# Side-chain changes in a nanobody against ClpB

The site considered here on ClpB, an ATP-dependent chaperone from Marinithermus hydrothermalis, mixes hydrophobic side chains with exposed strand backbone and charged loops. A nanobody must cover the nonpolar surface while satisfying the polar groups beside it. All structures and binding outcomes described here are computed, and none is measured.

Target sequence: MMQGMQHLDQTLYYLGRTDKEGTLDLVYLQGPEGKLAVVFTTRAGSEKVRPLIPYEVGAGLVVYAAKDWRDKEVLFRLMWDQGARQYLVDLDPEAKGKVRVYTVEEALAYIESHKRNSSCL

Starting nanobody: QVQLQESGGGLVQAGGSLRLTCALSERIPNIFSMGWFRQPPGKEREFVASLIWKTDSTHYTDSVKGRFTISRDNAENTLYLQMNSLKTEDTAVYYCAALDFVRGSDRPPFDYWGQGTQVTVSS

A model of the two together, with the target as the first chain:
């Protein structure tokens, strides 16, 4: 279940913006199975996707970083609260390979286990 | 409200060809990609092919590479799947689907599956 979650061991980058009320709002891919959140293991990867997002959705987007486990918990909790149950890592519009889909719930469990271990030190 | 409608399925002999069409009722303004999936009898729906709308980059499952071609006609809001050298294993209901950029604050999504079109390949 937690196998293949190693992308969480590093800084993650994501695209978002603050709405009129000051609440952070993320960009998702919407498909027939629901919302898919998108995170990146490099800032450059996030910048590659930004120009593919039409102005209506993409105006005012900023690249954010989730560096520590608390940042990551906030990020993945926000995904959950905004209705996403799955996410992608390193979406690449030029890629020819398989795209792996991860679950937000498994990511939150991985984050919690690593927060707990750190707190014990 | 966007609707997807597949057509072009039917009965064909092994080695034959079919061209599936997916018509969109209107342009999806924030489209990222479109693709084809299939559900063989008694099996789960599986990925067949996809196309990233702005770049025309394509991806195919291994079993159809070299036989199937995904393409689009932007002027007609249409996605195609050209299926050549058909095999009995290609028998399935074929669906088109869309993947679209949205914000988290957007209302719940519309259903982006089509109704499906049956392809039956006989020996």
């Amino acid at each position: 279940m937690m196998q293949g979650m190693q992308h969480l061991d590093q800084t993650l980058y994501y695209l978002g913006r603050t709405d009129k009320e000051g609440t952070l709002d993320l960009v998702y891919l919407q498909g027939p199975e629901g919302k898919l959140a998108v995170v990146f293991t490099t800032r450059a990867g996030s910048e590659k996707v930004r120009p593919l997002i039409p102005y209506e959705v993409g105006a005012g987007l900023v690249v954010y970083a989730a560096k520590d486990w608390r940042d990551k918990e906030v990020l993945f909790r926000l995904m959950w609260d905004q209705g996403a149950r799955q996410y992608l890592v390193d979406l690449d519009p030029e890629a020819k390979g398989k795209v792996r889909v991860y679950t937000v719930e498994e990511a939150l469990a991985y984050i919690e286990s690593h927060k707990r271990n750190s707190s014990c030190l | 409200q966007v609707q997807l409608q597949e057509s072009g399925g039917g009965l064909v002999q092994a080695g034959g060809s079919l061209r599936l069409t997916c018509a969109l009722s209107e342009r999806i303004p924030n489209i990222f990609s479109m693709g084809w999936f299939r559900q063989p009898p008694g099996k789960e729906r599986e990925f067949v092919a996809s196309l990233i709308w702005k770049t025309d980059s394509t991806h195919y499952t291994d079993s159809v590479k070299g036989r199937f071609t995904i393409s689009r006609d932007n002027a007609e809001n249409t996605l195609y799947l050209q299926m050549n050298s058909l095999k009995t294993e290609d028998t399935a209901v074929y669906y088109c689907a869309a993947l679209d950029f949205v914000r988290g604050s957007d209302r719940p999504p519309f259903d982006y599956w089509g109704q499906g079109t049956q392809v039956t390949v006989s020996s």

Numbering runs sequentially along each chain, without an antibody scheme. Every change is in the binder and is judged against the working design, the best so far. Initially, binder CDR3 pairs its backbone with target L26, Y28 and Q30, while CDR1 and CDR2 meet the surfaces around target P54 and P93.

## N30->D/T55->D

Binder N30 rests against target P54 and V57, and binder T55 grazes target P93 and E94. This design shows reduced predicted binding. No reliable pose emerges. Added negative charge near target E56 and E94 may be unfavorable, but the two changes cannot be separated.

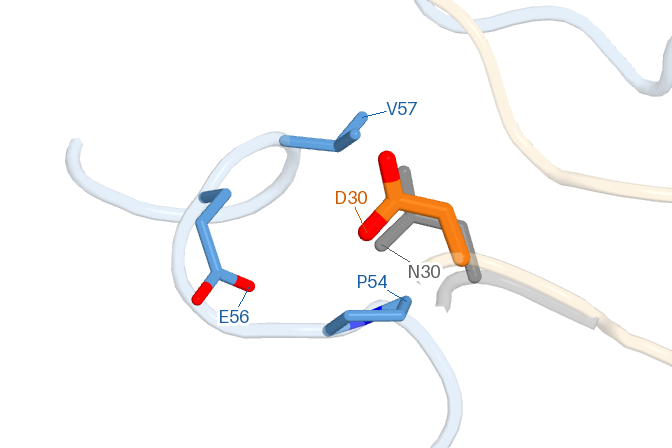
N30->D near target P54, E56 and V57, with the old side chain gray, the new one orange and target residues blue. Here and below, any dashes link polar atoms that lie close in one sampled model; the text counts only contacts that most of the models share.

## S57->R/G104->S

Binder S57 hydrogen-bonds to target E94, and the G104 backbone bonds to target D25, L26 and K35. The predicted hold is neither firmer nor looser, so the working design stands. R57 gives up the E94 bond. S104 keeps the backbone bonds, adds a bond to D25 and touches target Q82, while binder S105 loses its D25 bonds. Gains and losses may cancel.

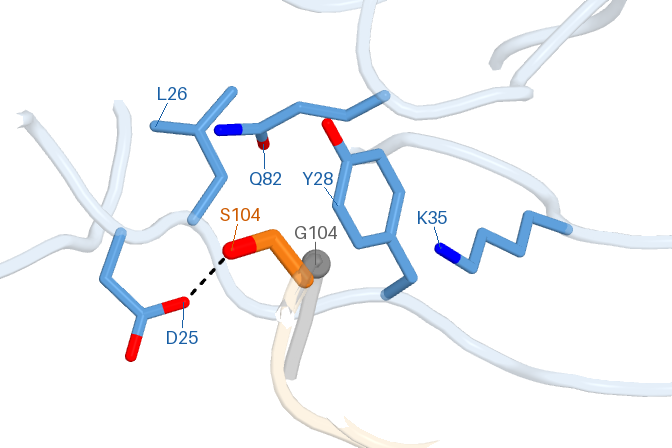
G104->S with target D25, L26, Y28, K35 and Q82.

## N30->Q/L99->P

Binder N30 contacts target P54 and V57, while L99 only brushes target Q30, G31 and L36. Predicted binding falls sharply, and the binder cannot be placed with confidence. Proline removes a backbone NH and could distort the adjoining CDR3 strand, although the longer Q30 in the binder may also contribute.

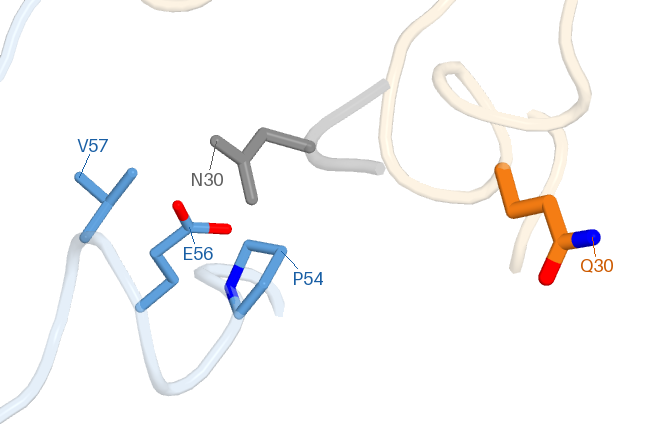
N30->Q, laid onto the earlier pose, near target P54, E56 and V57.

## F101->Y

Binder F101 sits against target L29, L52 and I53. The variant is predicted to engage the target about as tightly as the working design and is not kept. Y101 retains L29 and I53 but trades L52 for P54 and V57, suggesting that the patch accepts either ring with no benefit from the hydroxyl.

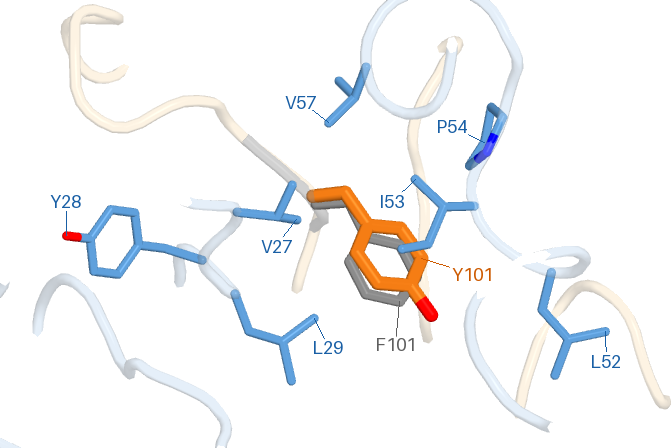
F101->Y with target V27, Y28, L29, L52, I53, P54 and V57.

## F32->I/R103->K

Binder F32 covers target L29, L91 and P93. Binder R103 touches target V57 and the like-charged R17. The prediction is a large regression, without a dependable pose. Isoleucine may fill the hydrophobic patch less well than a ring, and lysine retains the positive charge, but neither effect is isolated.

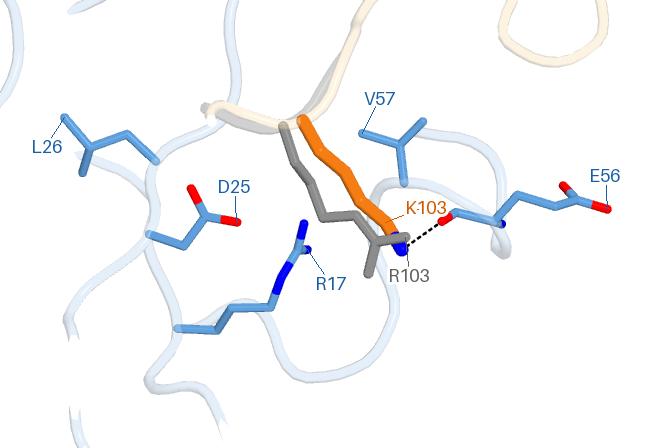
R103->K near target R17, D25, L26, E56 and V57.

## D100->W

Binder D100 makes a backbone-to-backbone hydrogen bond with target Q30. The change produces tighter predicted binding and enters the working design. W100 preserves the bond and also lies against Q30. New hydrogen bonds join binder T55 to the target P93 backbone and the binder D106 backbone to target K35. The broad indole probably adds packing that aspartate cannot supply.

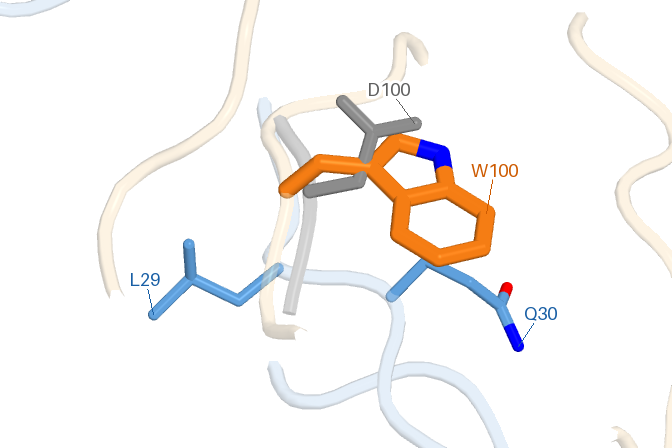
D100->W beside target L29 and Q30.

## S105->K

Binder S105 bonds to target D25 through both backbone and side chain. Predicted binding is essentially unchanged, and serine stays. K105 keeps the backbone bond, leans on D25 and forms a salt bridge with target D19. That ion pair may only repay the lost hydroxyl bond.

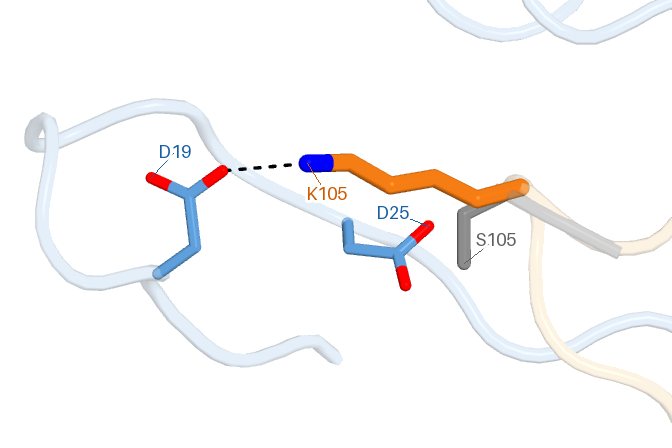
S105->K with target D19 and D25.

## K54->R/A98->T

Binder K54 touches target L52, and A98 lies at the fringe of target Q30, G31 and P32. The modelled hold is about the same, and neither change is kept. Both new residues repeat the old contacts, apparently adding little, while binder Y112 loses its packing against G31 and P32.

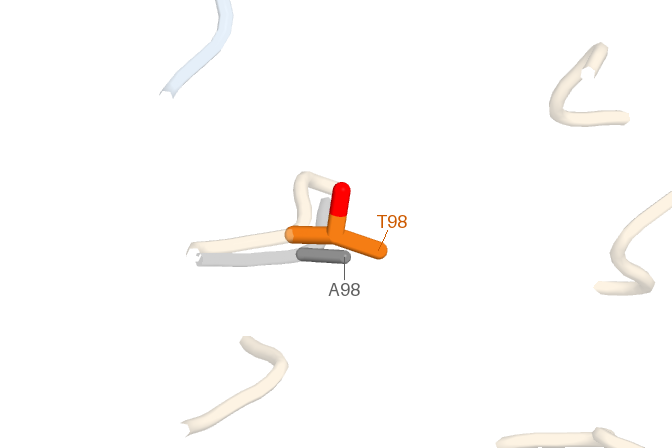
A98->T, with no target residue near enough to be drawn.

## V102->Y

Binder V102 pairs with the target Y28 backbone and packs against target Y28 and Q30. Predicted binding decreases. Y102 keeps these contacts and reaches target L29 and K35, and binder K54 and R103 gain hydrogen bonds. However, binder F32, T55 and A97 lose contacts with target L29, P93 and P32, respectively. The larger ring may shift the binder out of its fit.

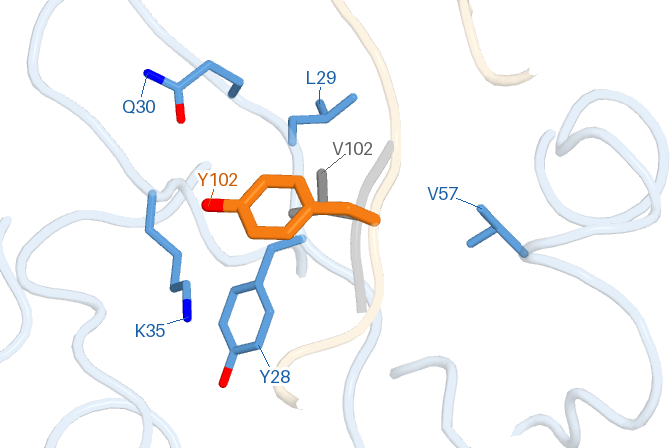
V102->Y with target Y28, L29, Q30, K35 and V57.

## P109->N

The backbone of binder P109 hydrogen-bonds to target Q30. The variant is predicted to engage the target more tightly and becomes the working design, which now carries D100->W/P109->N. N109 makes no persistent target contact here, so contacts do not explain the gain. Removing proline may let CDR3 settle more favorably.

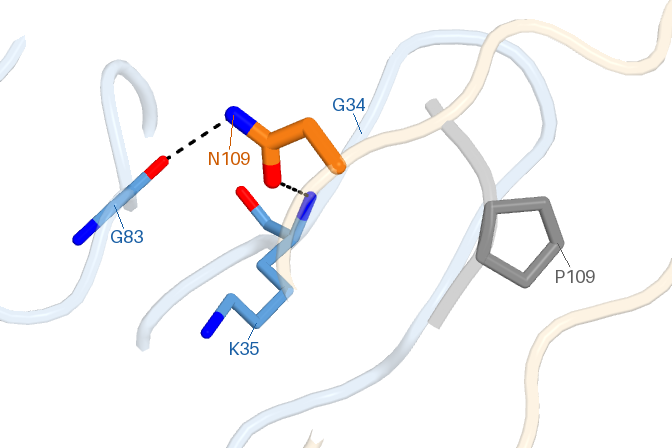
P109->N, with the old binder laid onto the new pose, near target G34, K35 and G83.

## R103->L

Binder R103 lies against target V57 and R17, close to the latter's positive charge. The prediction shows no clear difference, and arginine stays. L103 touches target R17, D25 and V27. Binder F101 gains target L52, while binder Y112 loses target G31. Removing the like-charge pairing appears insufficient by itself.

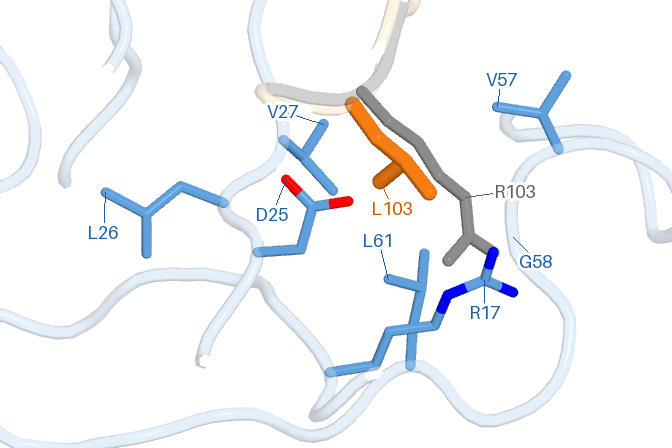
R103->L with target R17, D25, L26, V27, V57, G58 and L61.

## F32->Y/R103->L

Binder F32 packs against target L29, L91 and P93, and R103 against target R17 and V57. The pair produces equivalent predicted binding and is not adopted. Y32 retains all three partners, consistent with a site suited to aromatic rings, and L103 touches target V27. Binder F101 again gains target L52, but binder Y112 loses its backbone bond with target P32.

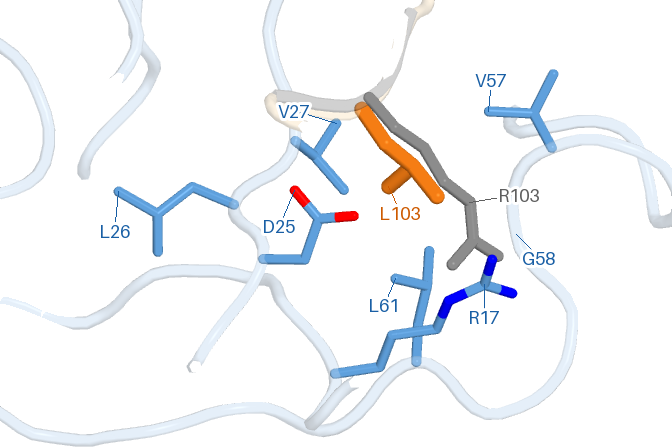
R103->L in this pair, with target R17, D25, L26, V27, V57, G58 and L61.

## D111->E

Binder D111 only skims target P32. This design shows about the same predicted binding and is set aside. The longer E111 reaches target E33, but contact between two acidic residues probably offers little.

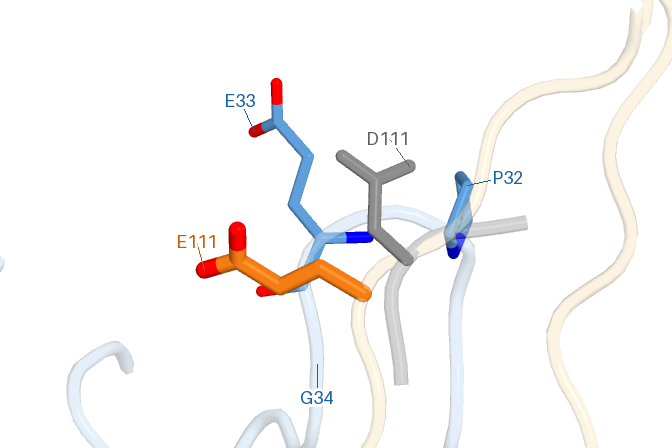
D111->E near target P32, E33 and G34.

## L99->S/W100->F

Binder L99 now packs against target L29, and W100 both bonds to and covers target Q30. The predicted hold is looser. S99 loses L29, and F100 keeps only the backbone bond. Binder F101 gains target L52, but binder Y112 and W113 lose hydrogen bonds to target P32 and E33. Reduced nonpolar packing at either changed position could be responsible.

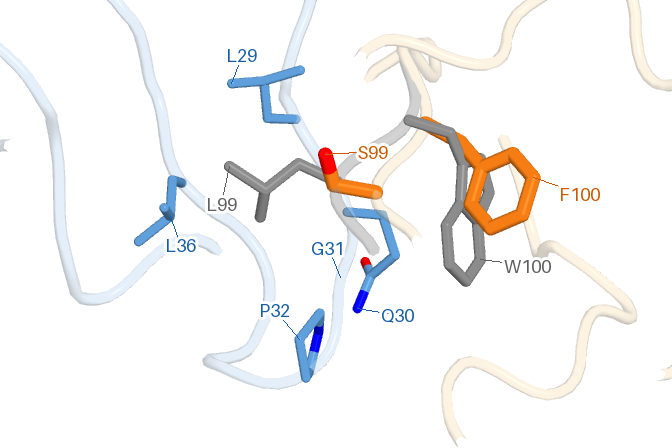
L99->S/W100->F with target L29, Q30, G31, P32 and L36.

## W53->L/R103->L

Binder W53 has no lasting target contact, and R103 touches target R17 and V57. Predicted binding increases, and both changes join the working design. L53 also makes no lasting contact, while L103 meets the nonpolar target V27 and V57. Binder F101 gains target L52, binder D111 reaches target E33, and the binder F110 backbone bonds to target Q30. Since R103->L alone makes little difference, W53->L probably contributes indirectly, though it may need its partner.

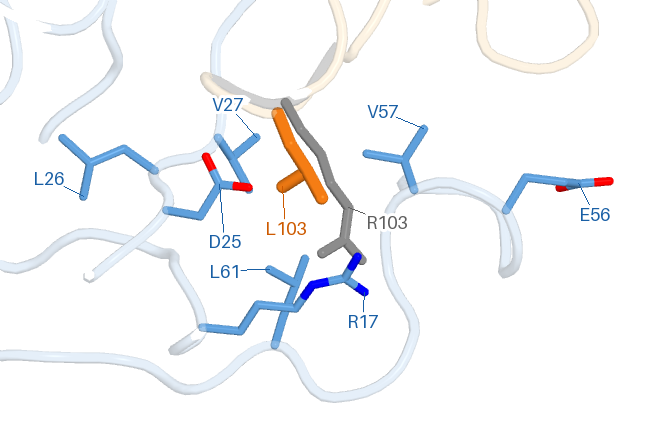
R103->L in this pair, with target R17, D25, L26, V27, E56, V57 and L61.

## W100->K

Binder W100 pairs with the target Q30 backbone and covers that residue. The variant is predicted to engage the target less tightly, so tryptophan stays. K100 retains the bond but not the packing. Binder L99 gains target L36, but binder V102 loses target K35, and binder N109 loses contacts it has by now formed with target G34 and K35. A flexible, charged chain seems a poor substitute for the indole.

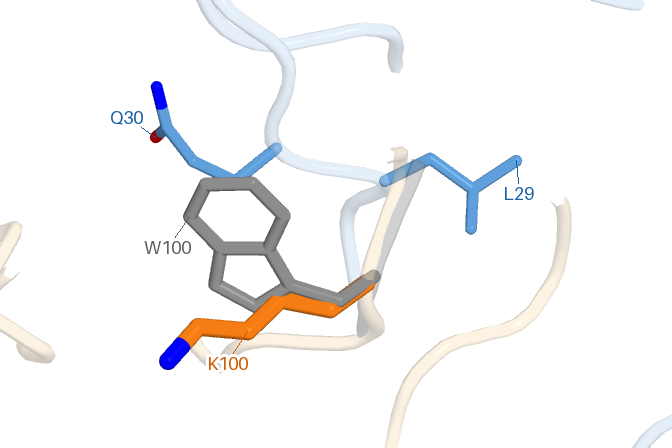
W100->K beside target L29 and Q30.

## The final design and what the site favors

The best design carries W53->L/D100->W/R103->L/P109->N. Its predicted binding is far better than that of the start, and its interface is modelled with confidence.

Final nanobody: QVQLQESGGGLVQAGGSLRLTCALSERIPNIFSMGWFRQPPGKEREFVASLILKTDSTHYTDSVKGRFTISRDNAENTLYLQMNSLKTEDTAVYYCAALWFVLGSDRPNFDYWGQGTQVTVSS

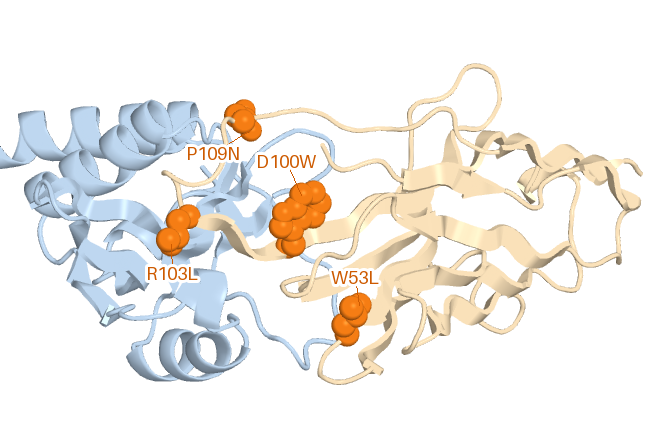
The final complex, with the target pale blue, the binder pale orange and side chains that differ from the start as orange spheres.

The predictions favor a CDR3 whose backbone at 100, 102 and 104 pairs with target Q30, Y28 and L26. Along it, they favor tryptophan at 100 to cover Q30 and compact valine at 102. Aromatic rings at binder 32 and 101 cover the hydrophobic surface around target L29, L52 and L91, with tyrosine tolerated at each. Binder G104 and S105 satisfy target D25, and Y112 and W113 cover the loop at target P32.

Asparagine is preferred to proline at binder 109, and in the final model it bonds to the backbone of target K35 and G83. Leucine at 103 suits target V27 and V57, but a predicted gain appears only alongside leucine at 53.

The predictions disfavor aspartate or lysine at binder 100 and tyrosine at 102. Replacing binder N30 or L99, adding aspartate at 55, or introducing F32->I/R103->K also warrants caution, although these losses all come from paired changes. An extra salt bridge or additional contacts do not by themselves improve predicted binding.